Side-chain swaps in a minibinder against a DUF3060 protein

The target is a DUF3060 domain-containing protein from the Telluria group.

Target sequence: MAKRLPARPFLLLMLVLGTAQGETRAEGVGPISVDAKTISVGGNGYHRSFPCNGRKLIVEGSDHVITTSGVCSDVEITGAKNQVDVAIAPQGTLDVAGTLHVVRWKSSGEPKQEISGIDNKVTRVR

Starting binder sequence: QPEKLSDDEMYEHMLRKMNRYAEDQRRNPEDYKGFRPLTPSIANGFIKLFAEGFPEKAYEGMLEFIERR

The predicted pose of the binder on its target:
């Protein structure tokens, strides 16, 4: 199997992309589910903002950039290279597993933390 | 001669391990109580990380993930 999984010739596309510098939005793909108890984001590449409102936040897959408002009851982040900004309930949980996640979290208390995997940057803010 | 796996060998091993682990979890959930689920989203995350130029981090990250360490 090749080291790369190219979808198409790389060199030709460089000429088309020129000097584009503005807002580049990666279109996300995969399942998103929002119900009364849970916000679940799977797949890859979503750049989304959710009002947590006491829900559990689940982010799995890769390359997601997720910001929340309000407070999440529990947070679970798995896969690779997800970036998450979140407020966590004082008696909630923060569960991070996988590789190269960047998680910025805040809380009015001391949620339980389960952080495993490789090269995850999990930082309490404010 | 090789003291470590080549990128191609790591990739093939990674795919084989992930497929086996995910299938075993689906078929034998009682044997995997307490283990993290390896969903398609998570597996594809490691695959993309490998393809993006972090083969060792993807491979070792996958091993850590399925070993629940």
């Amino acid at each position: 199997m090749a080291k790369r999984l190219p979808a198409r010739p790389f060199l030709l596309l460089m000429l088309v992309l020129g000097t584009a510098q503005g807002e580049t939005r990666a279109e996300g793909v995969g399942p998103i589910s929002v119900d009364a108890k849970t916000i679940s984001v799977g797949g890859n590449g979503y750049h989304r903002s959710f009002p947590c409102n006491g829900r559990k936040l689940i982010v799995e897959g890769s390359d997601h950039v997720i910001t929340t408002s309000g407070v999440c009851s529990d947070v679970e982040i798995t896969g690779a290279k997800n970036q998450v900004d979140v407020a966590i309930a004082p008696q909630g949980t923060l569960d991070v597993a996988g590789t190269l996640h960047v998680v910025r979290w805040k809380s009015s208390g001391e949620p339980k933390q389960e952080i495993s995997g490789i090269d995850n940057k999990v930082t309490r803010v404010r | 001669q090789p003291e470590k796996l080549s990128d191609d060998e790591m990739y093939e091993h990674m795919l084989r391990k992930m497929n086996r682990y995910a299938e075993d979890q689906r078929r034998n959930p009682e044997d995997y109580k307490g283990f993290r689920p390896l969903t398609p989203s998570i597996a594809n995350g490691f695959i993309k990380l490998f393809a993006e130029g972090f083969p060792e981090k993807a491979y070792e990250g996958m091993l850590e993930f399925i070993e629940r360490r």

All structures and binding outcomes described here come from computational prediction rather than measurement.

The first candidate carries I42V in binder helix 2, and its predicted affinity is higher than that of the starting design. I42 packs against target E60 and T78, whereas V42 keeps only the T78 contact, and the pose shifts. The shorter nonpolar side chain may let the helix settle more comfortably on the target. This candidate becomes the working design.

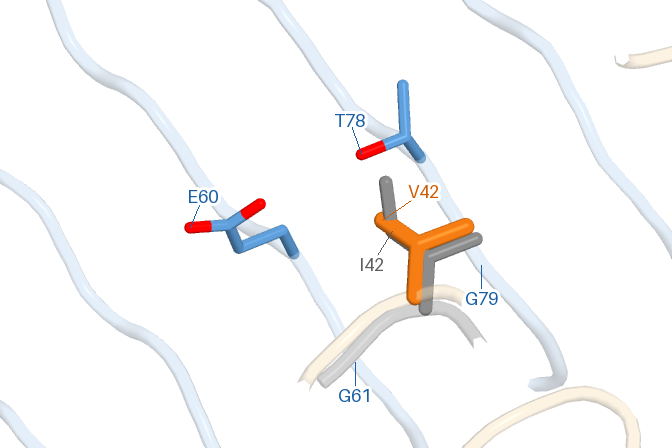
I42V near target E60, G61, T78 and G79, with the old side chain gray, the new one orange and target residues blue. Each close-up shows one of several predicted models, with close polar atoms joined by dashes; the description keeps to bonds found in a majority of the models.

With S41K in helix 2 and G61T in helix 3, the modelled interaction gets much weaker, and no reliable pose emerges. In the working design, S41 rests on target G42 and E60 and hydrogen-bonds to the G43 backbone, while binder G61 only grazes target T99 and I118. Either larger side chain could crowd its site, but their effects cannot be separated. Both swaps are dropped.

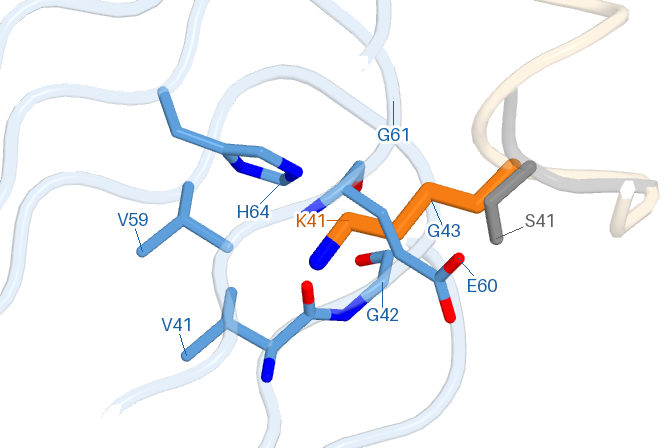
S41K laid onto the earlier pose, near target G42, G43, E60 and G61.

V42S scores far below the working design and is discarded. V42 packs on target T78, but with serine the binder has no dependable placement. Since isoleucine and valine both support a pose, the position probably needs a nonpolar surface that a small hydroxyl side chain cannot supply.

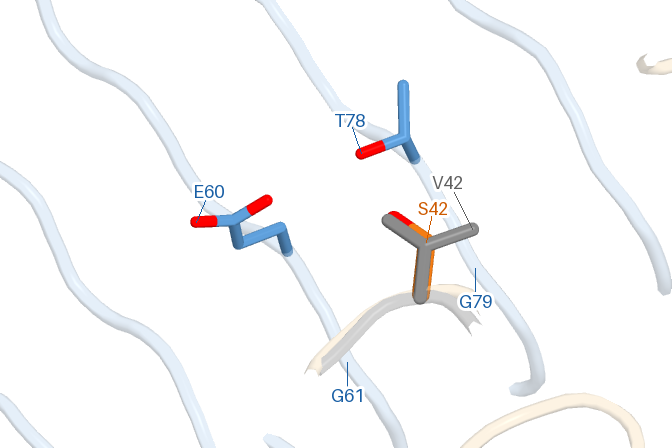
V42S laid onto the earlier pose, near target E60, G61, T78 and G79.

The next candidate combines S41F, G45A and E64D, and the modelled interaction gets stronger. F41 gives up the serine's hydrogen bond but spreads across target P31, G42, G43 and E60, where exposed glycines plausibly suit a flat ring. Binder G45 hardly reaches the target, whereas A45 packs against target G61, S62, G79 and A80. In helix 3, D64 keeps the contact with target G117 and adds a hydrogen bond to its backbone. As the pose shifts, binder V42 picks up target G79 and binder L49 loses target L100. No single swap can be credited, and all three enter the working design.

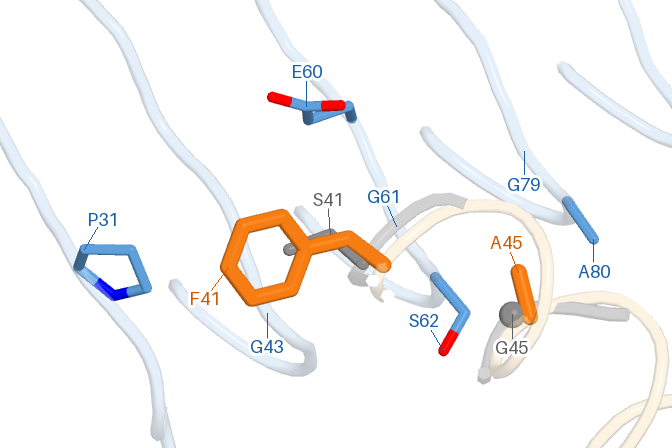
S41F and G45A with target P31, G43, E60, G61, S62, G79 and A80.

F54Y, in the loop between binder helices 2 and 3, leaves predicted affinity about the same. Neither ring holds a steady contact with the target, so the added hydroxyl has no evident partner there. Binder E60 comes to rest on target I118, without apparent benefit. The working design is unchanged.

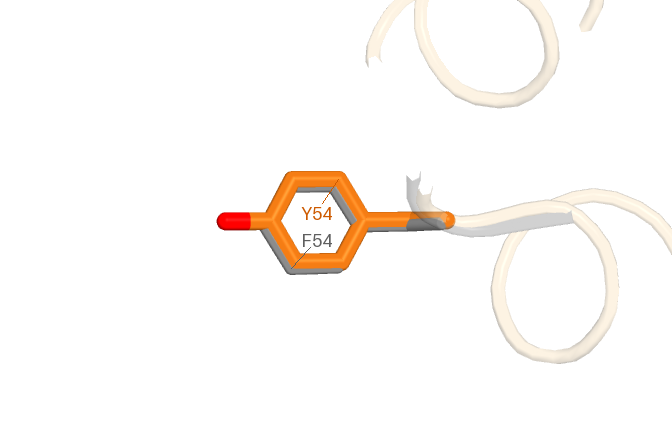
F54Y, with no target residue close enough to be drawn.

K48R, in helix 2, scores roughly level with the working design. Arginine preserves the lysine's salt bridge to target D63, and also packs on target N44 and hydrogen-bonds to S62. The extra contacts bring no clear gain, which suggests that the shared positive charge does the useful work. K48 stays.

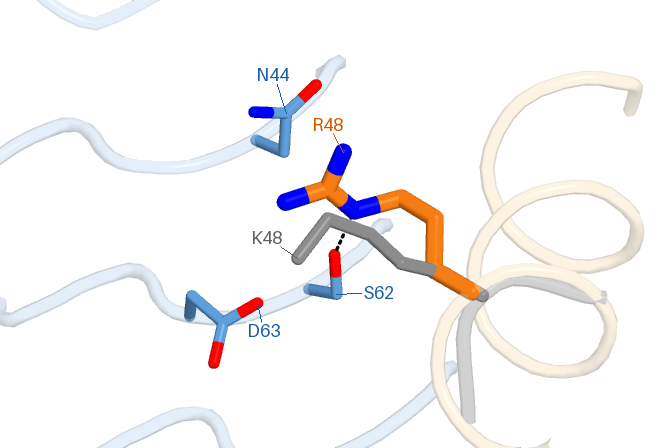
K48R with target N44, S62 and D63.

A candidate with A45L, E52I and E60D is far inferior by the score, and its position on the target is uncertain. Binder A45 lies close against target G61, S62, G79 and A80, where leucine may not fit. Isoleucine also removes the charge that pairs binder E52 with target K81, while binder E60 has only a marginal contact with target I118 to lose. Crowding at 45 is a plausible but unisolated cause, and none of the swaps is kept.

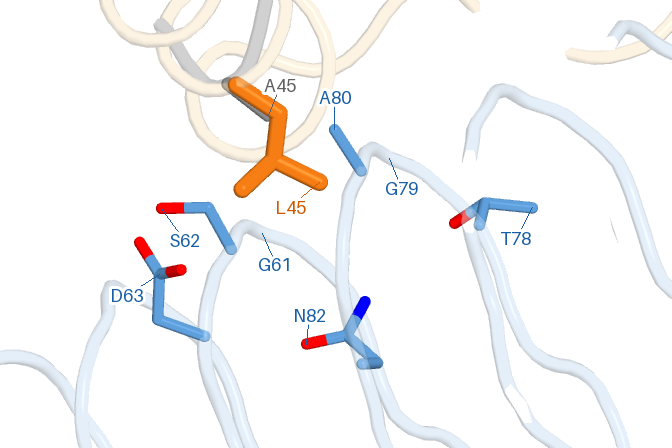
A45L laid onto the earlier pose, near target G61, S62, D63, G79 and A80.

L5M with E52D makes little difference to the modelled interaction. Binder position 5 sits in a loop and has no steady target contact in either form. D52, like E52, forms a salt bridge with target K81 while lying near the like-charged D63, so either acid appears to serve. Binder F54 gains a contact with target L100, but the candidate is not adopted.

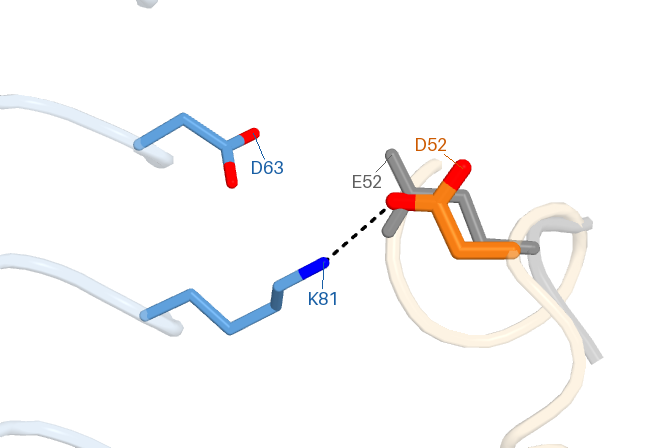
E52D with target D63 and K81.

When L49I, K57F and F65Y are made together, predicted affinity is much lower. In helix 2, I49 still touches target A80 and K81 but no longer T99. In helix 3, F57 packs on target L100, I118 and D119 but cannot form the lysine's salt bridge to D119, and Y65 meets target T78 and A97 just as F65 does. Covering the D119 carboxylate with an uncharged ring may be costly, although the other swaps could contribute. All three are set aside.

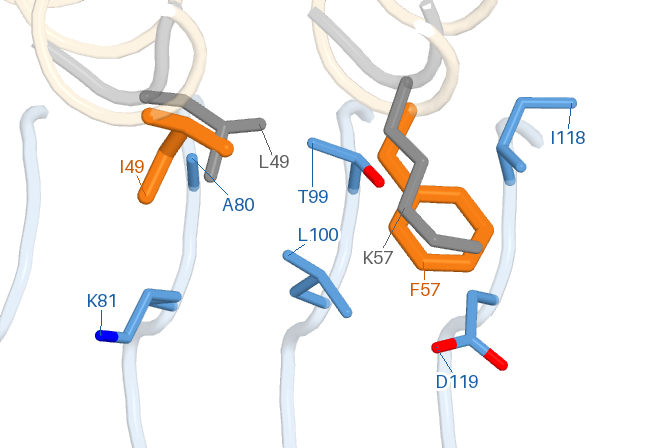
L49I and K57F with target A80, K81, T99, L100, I118 and D119.

The single swap G61N scores well below the working design, by a large margin. Unlike the glycine, binder N61 packs on target T99 and I118, with hydrogen bonds to T99 and the I118 backbone. However, binder L49 loses target K81 and T99, and binder D64 loses its packing on target G117. The asparagine seems to act as a wedge, making its own contacts at the expense of others. Glycine is retained.

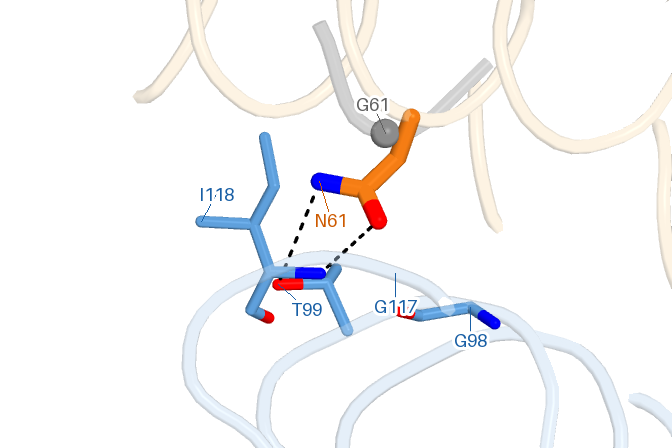
G61N with target G98, T99, G117 and I118.

For F41H, predicted affinity is essentially unchanged. Histidine covers target P31, G42, G43 and E60 as phenylalanine does, and adds a hydrogen bond to the G43 backbone. A flat ring therefore seems to matter more here than a strictly nonpolar one. The working design keeps F41.

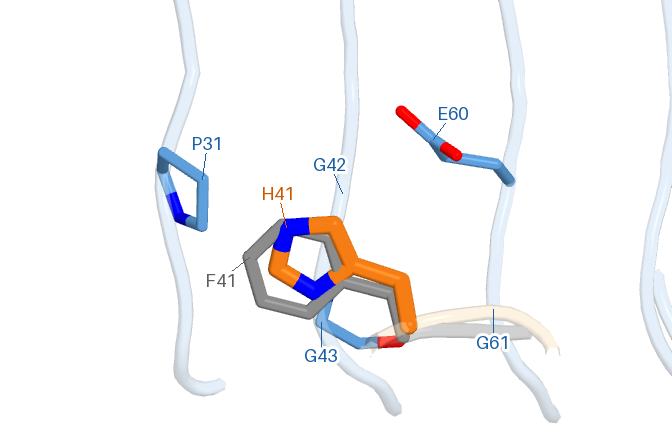
F41H, with the old binder laid onto the new pose, near target P31, G42, G43 and E60.

The combination of F41M, E52V and R69L makes the modelled interaction far weaker and yields no trustworthy pose. It removes both the ring lying over target P31, G42 and G43 and the acid paired with target K81. Binder R69, at the C terminus, has no steady target contact beforehand. Without a pose the loss cannot be traced to one swap, and the candidate is dropped.

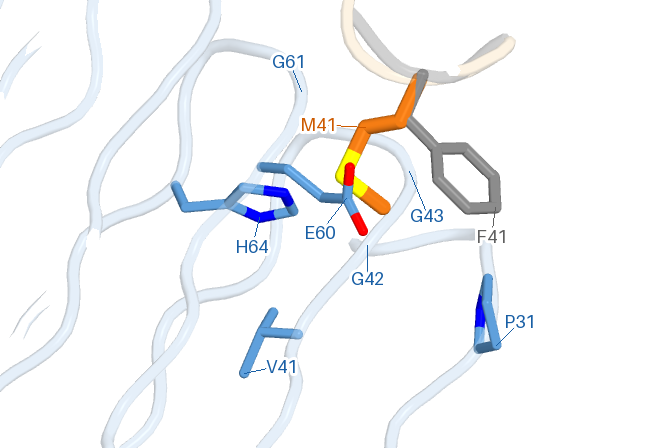
F41M laid onto the earlier pose, near target P31, G42, G43 and E60.

F41N together with E52A is inferior by the score. N41 hydrogen-bonds to target E60 and the G43 backbone but lacks the ring's contact with P31. A52 makes no steady contact, so the salt bridge to target K81 disappears, and binder K48 trades its salt bridge with target D63 for packing on N44. The new hydrogen bonds apparently fail to offset these losses, and neither swap is carried forward.

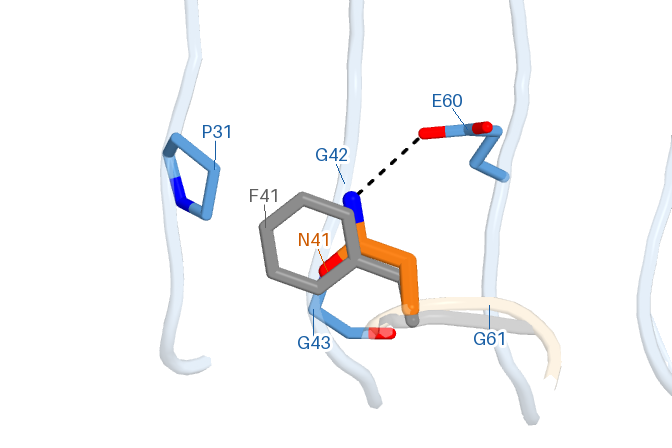
F41N with target P31, G42, G43, E60 and G61.

With F41I, F46Q and K57Y, the candidate scores far below the working design. I41 reaches target P31 and E60 but leaves G42 and G43, and binder V42 moves from target G79 to E60. In helix 2, Q46 replaces packing on target G98 with a hydrogen bond to the G79 backbone. Y57 lies on target T99, L100, I118 and D119, offering D119 a hydrogen bond in place of a salt bridge. Losing the rings at 41 and 46 or the charge at 57 could each be responsible. The working design stands.

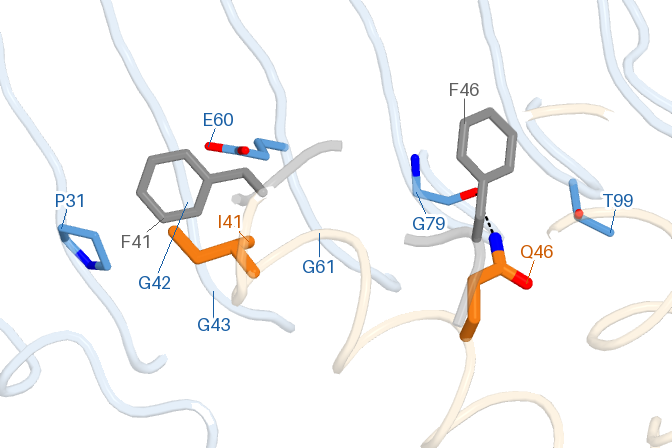
F41I and F46Q with target P31, G42, G43, E60, G79 and T99.

Pairing L49A with E52D gives about the same predicted affinity. L49 packs on target A80, K81 and T99, whereas A49 merely brushes A80 and K81, and D52 keeps the K81 salt bridge. Binder F46 now reaches target T99, and binder F54 reaches target K81 and L100, so these rings may compensate for the missing leucine. The swaps are not adopted.

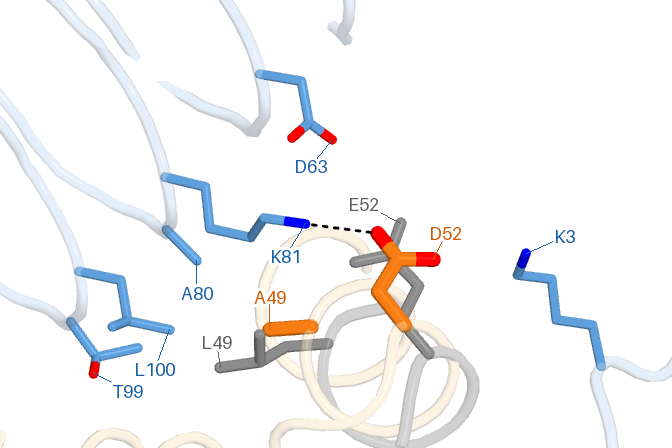
L49A and E52D with target D63, A80, K81, T99 and L100.

F54Y combined with I66L scores above the working design. Y54 now packs on target L100, while position 66 in helix 3 has no steady target contact as either residue. Binder E60 packs on target I118, and binder R69 gains a salt bridge with target D95. Because F54Y alone makes no clear difference, I66L probably contributes, perhaps by adjusting helix 3 and perhaps only alongside the tyrosine. Both swaps are kept.

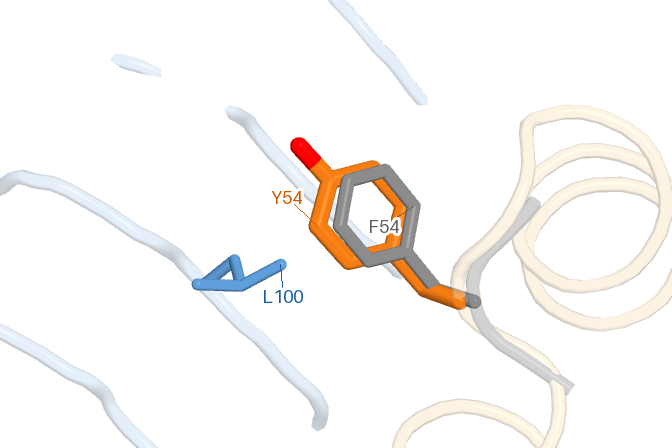
F54Y with target L100.

This last candidate is the best overall, carrying S41F, I42V, G45A, F54Y, E64D and I66L. Its predicted affinity is far higher than that of the starting design, and its interface is modelled with confidence.

Final binder sequence: QPEKLSDDEMYEHMLRKMNRYAEDQRRNPEDYKGFRPLTPFVANAFIKLFAEGYPEKAYEGMLDFLERR

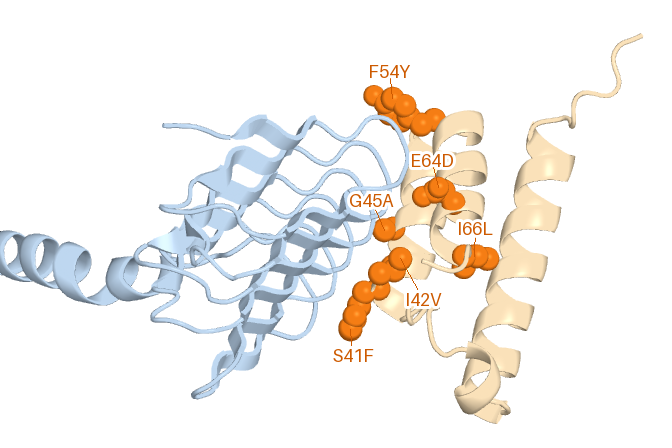
The final complex, with the target pale blue, the binder pale orange and side chains that differ from the start as orange spheres.

The predictions favor a binder that lies close against this target's glycine-rich loops. That means a flat ring, phenylalanine or histidine, at binder position 41 over target P31, G42 and G43, a compact nonpolar valine at 42 against T78 and G79, alanine at 45, and glycine at 61 facing T99 and I118. In the best model, binder F46, Y54 and F65 add aromatic packing on target G98, L100 and the T78 and A97 pair, respectively, while binder L49 appears more dispensable.

Around this core, the predictions favor complementary charges: lysine or arginine at binder position 48 for target D63, an acid at 52 for K81, and lysine at 57 for D119, though the evidence at 52 and 57 comes only from combined swaps. The best model also pairs binder R36 and R69 with target D95, and has hydrogen bonds from binder T39 to target E60 and from binder D64 to the target G117 backbone. The clearest things to avoid are serine at 42 and asparagine at 61. Bulk at 45, replacing the ring at 41 with a non-aromatic side chain, and loss of charge at 52 or 57 are also suspect, and added contacts alone do not reliably raise predicted affinity.